Researcher: How can an antibody cover a surface where hydrophobic side chains sit among charges and exposed backbone, given that every polar group it buries needs a partner to replace water? The target is a glutaredoxin domain-containing protein from Chloroflexota.

Target sequence: MTQPTSEIVMYTHPDCPFSAAAKMDYRRNKTPYTEIDLGQQPEKIPELTALTNGERITPVIVEGSQVTIGFKGQY

Starting antibody Fv: VH: QVQLVQSGAEVKKPGASVKVSCKASGYTSTKYKFEWVRQAPRQGLEWMGEIGPYWDTVRLNQKFKDRVTMTRDTSTSTVYMELSSLRSEDTAVYYCARYDPDTDDEYWGQGTLVTVSS VL: DIVMTQTPLSLSVTPGQPASISCRSSQSLLYPNGHVLLYWYLHKPGQPPQLLIYEASKRVSGVPDRFSGSGSGTDFTLKISRVEAEDVGVYYCMQIMQLPRTFGGGTKVEIK

Folding the sequences together gives this model.
Amino acid sequence: MTQPTSEIVMYTHPDCPFSAAAKMDYRRNKTPYTEIDLGQQPEKIPELTALTNGERITPVIVEGSQVTIGFKGQY
Amino acid sequence: QVQLVQSGAEVKKPGASVKVSCKASGYTSTKYKFEWVRQAPRQGLEWMGEIGPYWDTVRLNQKFKDRVTMTRDTSTSTVYMELSSLRSEDTAVYYCARYDPDTDDEYWGQGTLVTVSS
Amino acid sequence: DIVMTQTPLSLSVTPGQPASISCRSSQSLLYPNGHVLLYWYLHKPGQPPQLLIYEASKRVSGVPDRFSGSGSGTDFTLKISRVEAEDVGVYYCMQIMQLPRTFGGGTKVEIK
């Protein structure tokens, strides 16, 4: 019996090379995630900054209560 | 080839400010993340902070938060680090670096010696 | 802050002999998908620092294969299988797991 995993949400930006690297890594490892592309949905930037204490940085990866700023320590 | 060229050595008095430049010359773009690292005499390396790509978000070592400003001028392909309220312990070589997420490699400037003396 | 502790402080190595440098972090550097957020640098005299190893074990392009890194939690090792004259300098580990980024204290490698 497999337990469901927490949904992973990734906040990205099309001009962010670290967002691109994160998406490639998650897809290569077959780790499912929901993308919030802040170029497509700029109205969601306040959601991002609420997670980052006001900072505009991508990617931000959320799984449950776990918030990871950046990808592999880079943003 | 990417090359980072920093401004020349500076001698400052305590309480003054210094602004070190880091120009990306050759073929490159200034939309990448840049970091600043310093080394005081006979000491190890110390990370000072970074300026991020496209949004220019600055994140600093809290040790320096009130004294450091980092900026980017895209028209000249140059990033700057300004350190204010200088003390003798700020005497160091200051390096800029650019991380390349495509290759996981880094490019470093040649370093800028800042000497703080009365 | 994550504290990085390097040993030894210095090594004096006969050319062609191996060298081993240890780095310990005060917190795990293990990132999701098996990435390990530990870098190794060489700071040669008169040059800026040079990134040698990223993600604990991956060599930057152009770095000779005599350099190898290992570790996956809090204990990391950089090995040089045969030390050459051009390998002289101070080696630093650095964590990129959180801000501020922090370096180890450095290990000076000299030729005997």

Modeller: It has to match shape and polarity together. The structures and binding outcomes here are all computed estimates, with no measurement behind them. H: and L: mark the antibody's heavy and light chains, and residues without a prefix are the target's. Numbering runs sequentially along each chain.

Researcher: What does H:Y99S + L:L37Q + L:R101S do to the starting design?

Modeller: Predicted affinity falls. In CDR-H3, serine keeps the tyrosine's contacts with F18 and Q74 and adds a hydrogen bond to Q74. In CDR-L1, glutamine bonds to the G73 backbone, which the leucine only grazes, while CDR-L3 loses its arginine's faint touch on G73. The new bonds may not repay the loss of two large side chains, but the changes cannot be separated.

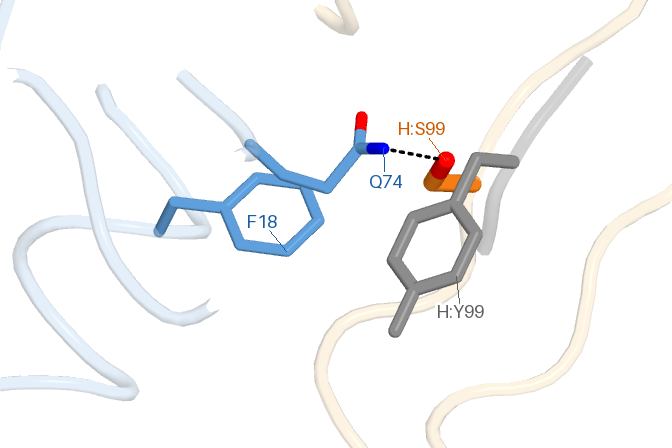
H:Y99S beside F18 and Q74, with the old side chain gray, the new one orange and target residues blue. The close-ups each come from a single predicted structure, whose polar contacts are dashed; the text counts only contacts that most of the models share.

Researcher: And H:K33S + L:L37N?

Modeller: It comes out far behind in the prediction. The original H:K33, in CDR-H1, lies against F18 and hydrogen-bonds to Q74. The variant cannot be placed reliably on the target, so there are no new contacts to read. Losing the lysine is a plausible cause, though L:L37 changes too.

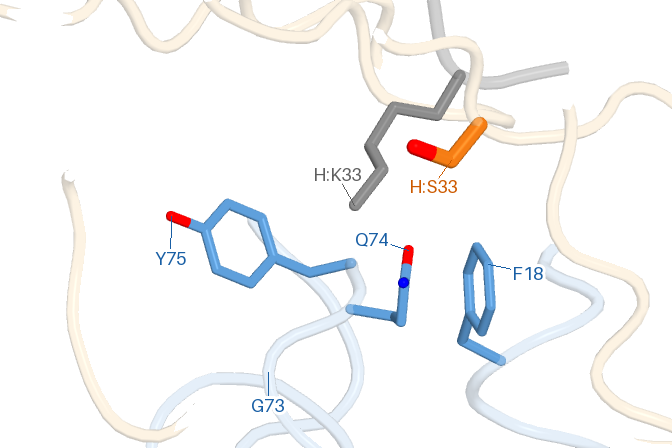
H:K33S with F18, G73, Q74 and Y75.

Researcher: How does H:Y54N + L:E55K fare?

Modeller: The modelled interaction gets weaker. In CDR-H2, asparagine keeps the tyrosine's hydrogen bond to T58 and its contacts with H13 and C16, but loses D15. In CDR-L2, a glutamate resting against K72 becomes a lysine that hardly reaches it. Either reduced coverage or repulsion between like charges could contribute.

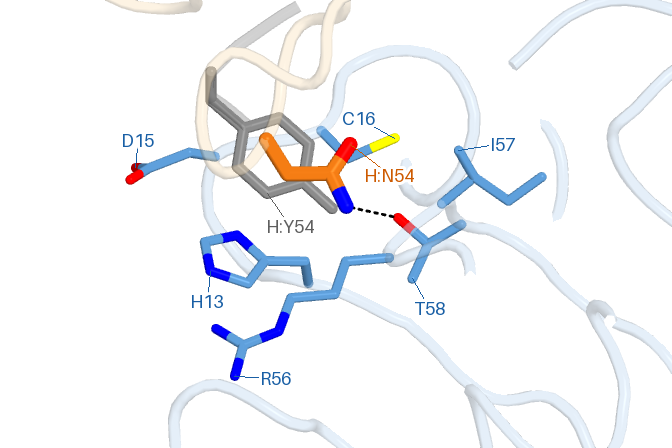
H:Y54N among H13, D15, C16 and T58.

Researcher: What about that same lysine in L:Y31I + L:E55K?

Modeller: Computed binding stays about level. In CDR-L1, isoleucine only brushes T68, where the tyrosine sits against it, and this time L:K55 keeps contact with K72. Since the charge reversal is tolerated here, H:Y54N looks the likelier cost in the previous step. The starting sequence remains the working design.

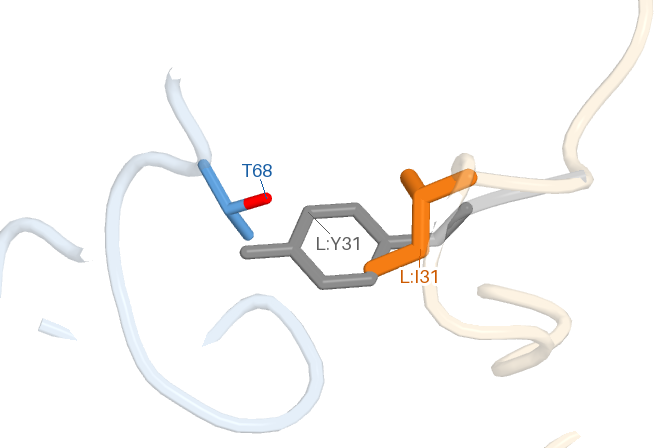
L:Y31I near T68, with the old binder laid onto the new pose.

Researcher: What happens with L:P32K alone?

Modeller: Predicted affinity rises, and the change enters the working design. The proline in CDR-L1 has no lasting target contact, whereas lysine hydrogen-bonds to T68 on a target strand. Elsewhere, L:L99 settles against Y75. A long, flexible donor probably helps by reaching the strand, though removing proline may also let the loop adjust.

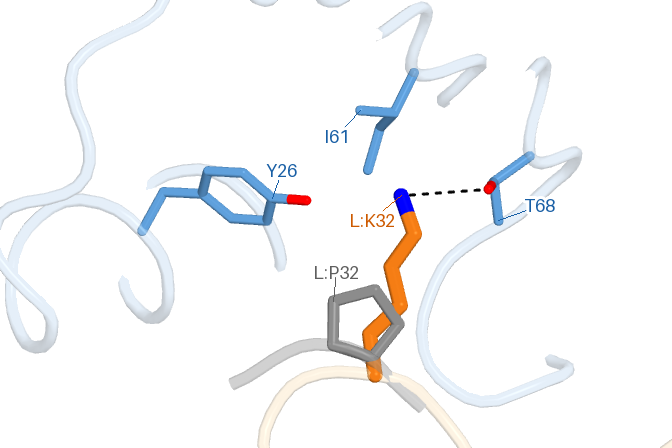
L:P32K with Y26, I61 and T68.

Researcher: And replacing another proline, with H:P101V?

Modeller: The prediction is essentially unchanged, so proline stays. Both residues sit against P17 and F18 from CDR-H3, which suggests that this helical patch accepts either compact, nonpolar side chain.

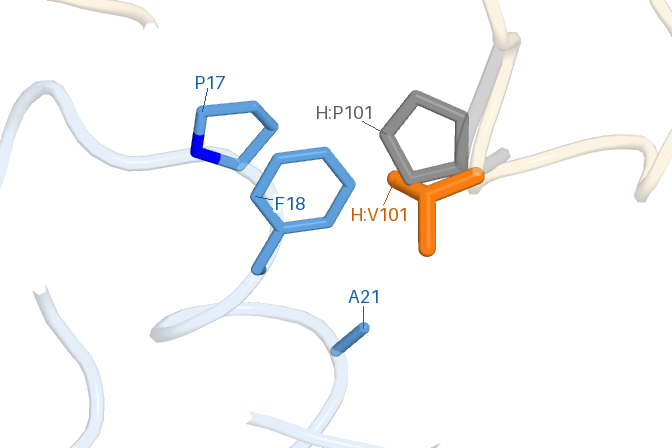
H:P101V beside P17, F18 and A21.

Researcher: What comes of L:Y31G + L:N33R?

Modeller: The pair is superior by the score and is carried forward. Glycine gives up the contacts that L:Y31 has by now with T68, F71 and K72, along with bonds to the G70 and K72 backbone. Arginine trades the asparagine's hydrogen bond to D25 for one to Y26, lies along I61 and T68, and forms a salt bridge with E63. L:K32 shifts from T68 to Q66 and the V67 backbone. The loop seems to refit against the strands, and neither change can take the credit alone.

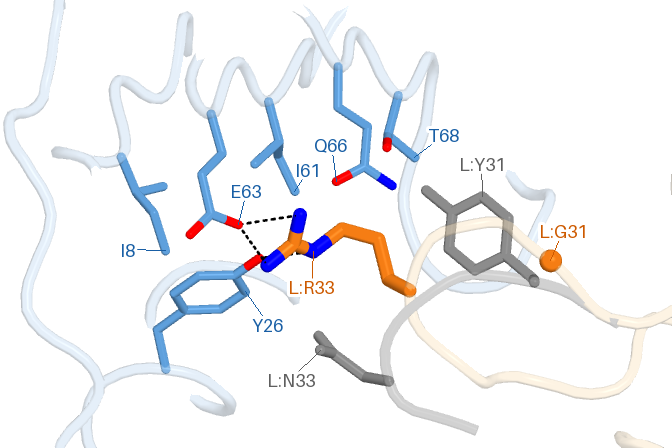
L:Y31G + L:N33R with Y26, I61, E63, Q66 and T68, the old binder laid onto the new pose.

Researcher: What does H:D102E do?

Modeller: Predicted affinity holds about steady, and the change is not kept. Neither acid makes a stable target contact from this CDR-H3 position, and the charge is the same.

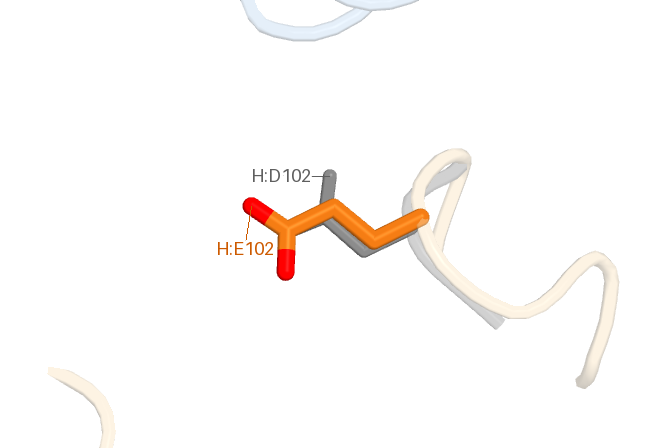
H:D102E, with no target residue close enough to draw.

Researcher: How about H:K33I?

Modeller: Computed binding goes down sharply. Isoleucine still touches F18 and Q74, but its side chain cannot make the lysine's hydrogen bonds to Q74 and the Y75 backbone. CDR-L1 also loses its bonds to V67 and Y26. As a lone change, this is good evidence that the position needs lysine's polar tip as well as its hydrocarbon stem, which fits the earlier serine result.

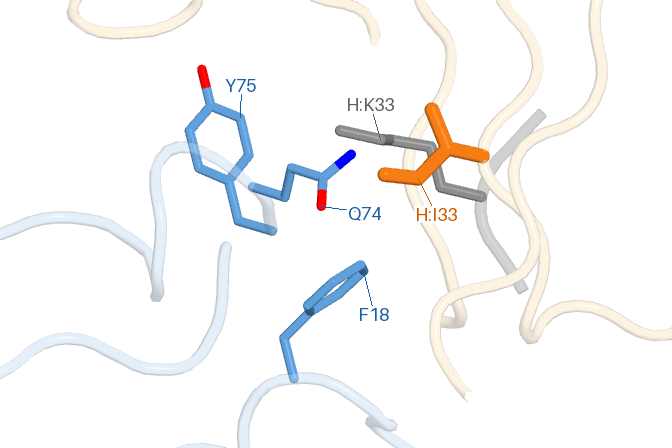
H:K33I beside F18, Q74 and Y75.

Researcher: What is the outcome of H:W55R + H:Y99F + H:D104R?

Modeller: It is far inferior by the score, with no dependable bound arrangement. In the working design, H:W55 nestles among H13, L38, I45, L48, R56 and T58, H:Y99 meets F18 and Q74, and H:D104 forms a salt bridge with K72. Arginines would bring charge into a largely hydrophobic patch and repulsion beside K72. Both are plausible costs, but none of the changes is isolated.

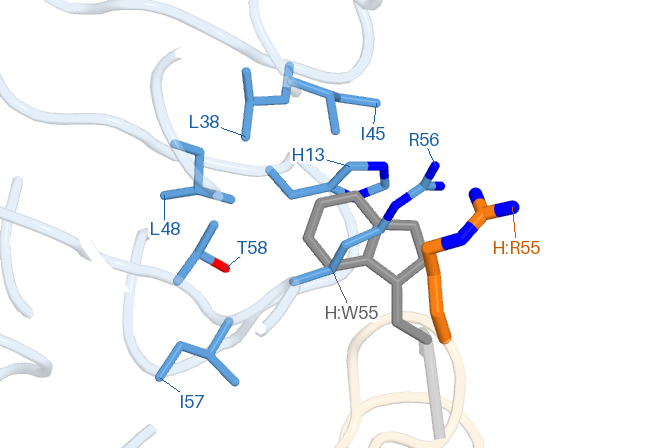
H:W55R among H13, L38, I45, L48, R56 and T58.

Researcher: And H:Y54E + H:R59D + L:K32Y?

Modeller: The modelled interaction gets much weaker. Glutamate loses the tyrosine's hold on H13, D15, C16 and T58, and merely skims R56. H:R59, which pairs with E55 and bonds to Y75, becomes an acid close to that acidic E55. L:Y32 swaps the lysine's Q66 and V67 contacts for Y26, I61 and T68. Since it finds new partners, I suspect the two acids in CDR-H2.

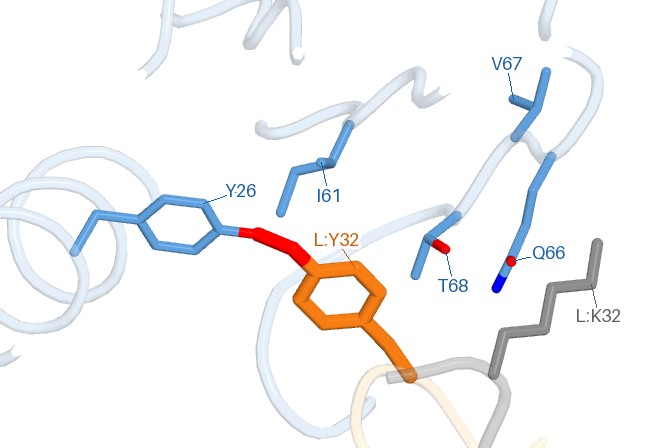
L:K32Y with Y26, I61, Q66, V67 and T68.

Researcher: Where does H:F34I + H:G52A + H:D102E land?

Modeller: It comes out ahead in the prediction, and all three join the working design. None of these positions has a lasting target contact before or after, so direct contacts do not explain it. Elsewhere, H:W55 gains a bond to T58, H:R59 bonds to the R56 backbone in place of H:T57, and H:P101 reaches A21, while H:P53 leaves P17 and F18. H:D102E alone is neutral, so the other two may be reshaping the loops.

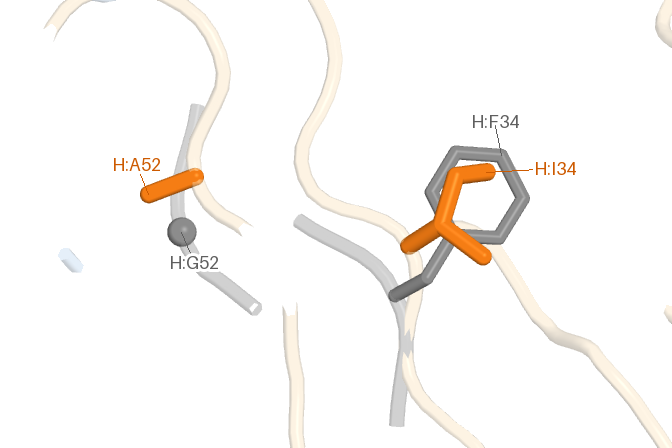
H:F34I + H:G52A, with no target residue close enough to draw.

Researcher: What about L:K32P + L:R33N + L:H35Y?

Modeller: It roughly ties in the prediction and is not adopted. Proline loses the V67 bond but touches Q66 and bonds to it through its own backbone. Asparagine keeps only T68 from the arginine's partners, and tyrosine rests on K72 as histidine does. The arginine's network may be worth less than it looks, or the other changes may compensate.

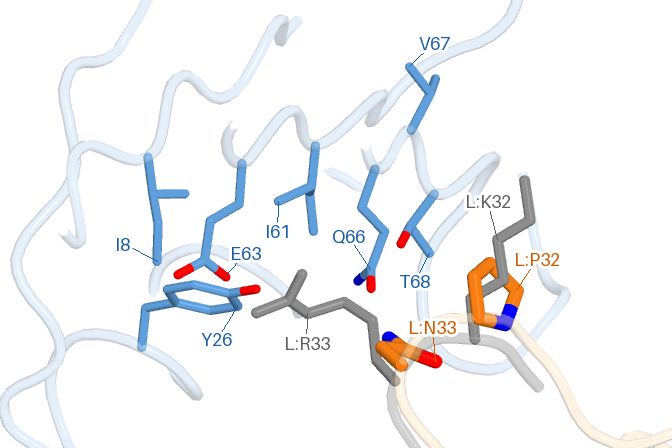
L:K32P + L:R33N near Y26, I61, E63, Q66, V67 and T68.

Researcher: How does L:R33G + L:R101Y compare?

Modeller: Predicted affinity falls steeply. Glycine loses everything L:R33 touches, including T68. In CDR-L3, tyrosine exchanges the arginine's bond to the G73 backbone for one to Y75, and H:K33 loses its own bond to the Y75 backbone. Either change could be responsible, and the disturbance extends into the heavy chain.

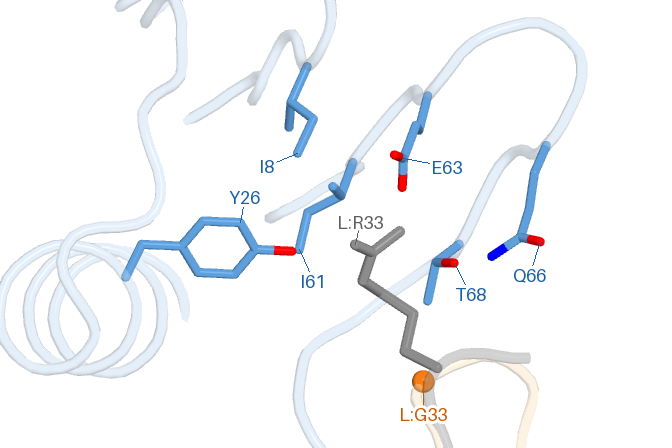
L:R33G with Y26, I61, E63, Q66 and T68.

Researcher: And L:K32P + L:K58N?

Modeller: That step is inferior by the score. Proline touches T68 instead of the lysine's Q66 and V67, and neighbouring L:R33 loses I61 and its bond to Q66. The CDR-L2 position has no stable target contact with either residue. Proline may hold the arginine less well, which would fit its being tolerated beside asparagine, but an indirect effect of L:K58N remains possible.

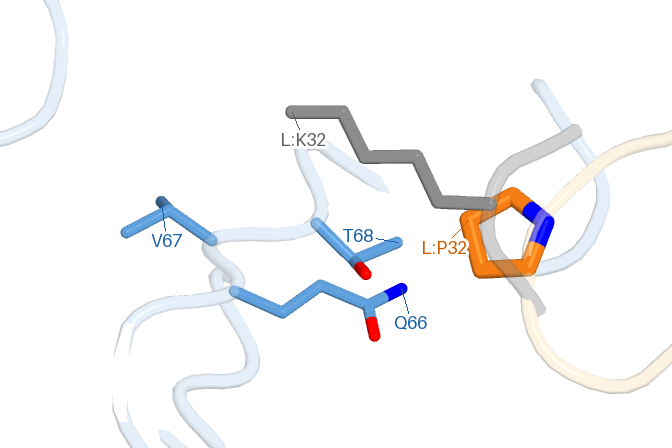
L:K32P beside Q66, V67 and T68.

Researcher: What does L:R33K + L:R101N give?

Modeller: Computed binding goes down. Lysine preserves the E63 salt bridge and the T68 contact, but loses Y26, Q66 and I61. The shorter asparagine in CDR-L3 loses the bond to the G73 backbone. Keeping the salt bridge evidently does not protect this pair, though either change could carry the cost.

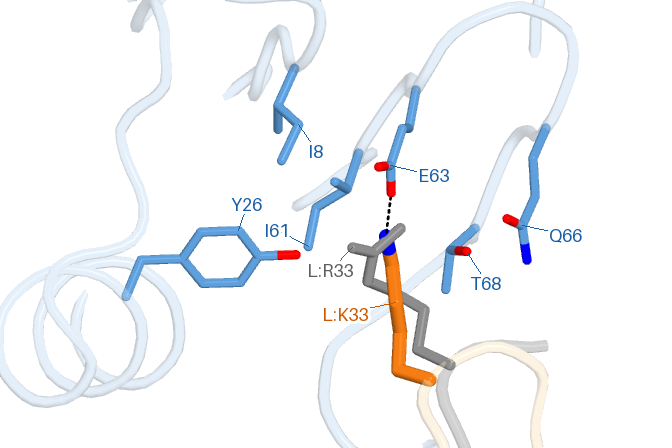
L:R33K with Y26, I61, E63, Q66 and T68.

Researcher: And L:R33M by itself?

Modeller: The modelled interaction is about as strong as before, and arginine stays. Methionine keeps only the T68 contact, so the salt bridge and hydrogen bonds appear dispensable. That points toward L:R101N as the cost in the previous step. Among the replacements for L:R33, only glycine loses T68, so covering it may matter more than charge.

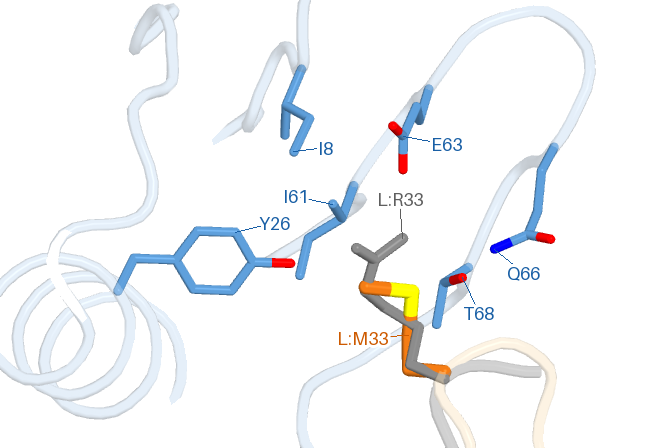
L:R33M with Y26, I61, E63, Q66 and T68.

Researcher: Which design is best overall?

Modeller: The one carrying H:F34I + H:G52A + H:D102E + L:Y31G + L:P32K + L:N33R. It comes out far ahead of the start in the prediction, with a confidently modelled interface.

Final sequence: VH: QVQLVQSGAEVKKPGASVKVSCKASGYTSTKYKIEWVRQAPRQGLEWMGEIAPYWDTVRLNQKFKDRVTMTRDTSTSTVYMELSSLRSEDTAVYYCARYDPETDDEYWGQGTLVTVSS VL: DIVMTQTPLSLSVTPGQPASISCRSSQSLLGKRGHVLLYWYLHKPGQPPQLLIYEASKRVSGVPDRFSGSGSGTDFTLKISRVEAEDVGVYYCMQIMQLPRTFGGGTKVEIK

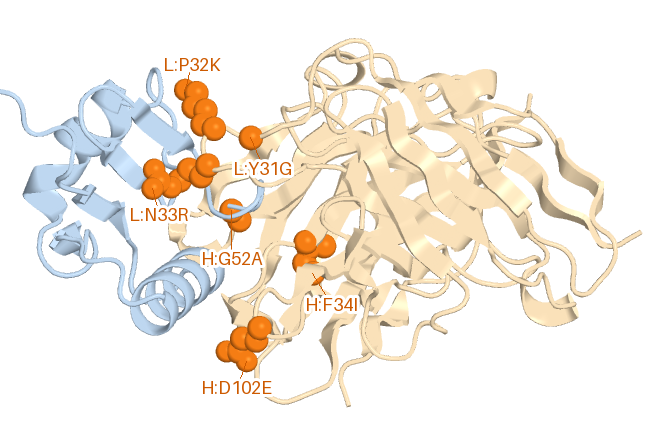
The whole final complex, with the target pale blue, the binder pale orange and side chains that differ from the start as orange spheres.

Researcher: So what does this target want from a binder?

Modeller: The predictions most clearly favor lysine at H:33, lying on F18 and donating hydrogen bonds to Q74 and the Y75 backbone. With less certainty, because those changes come in groups, they favor aromatics at H:54 by D15 and C16 and at H:55 against L38, I45 and L48, arginines at H:59 and L:101 to reach target backbone, and an acid at H:104 facing K72.

Along the strands, they favor lysine at L:32 and, alongside glycine at L:31, a side chain at L:33 that covers T68, charged or not. Proline or valine serves at H:101, and isoleucine at H:34 with alanine at H:52 may help indirectly. They argue against removing the polar tip at H:33, and against combinations that put acids at H:54 and H:59, put arginines at H:55 and H:104, or replace L:R101.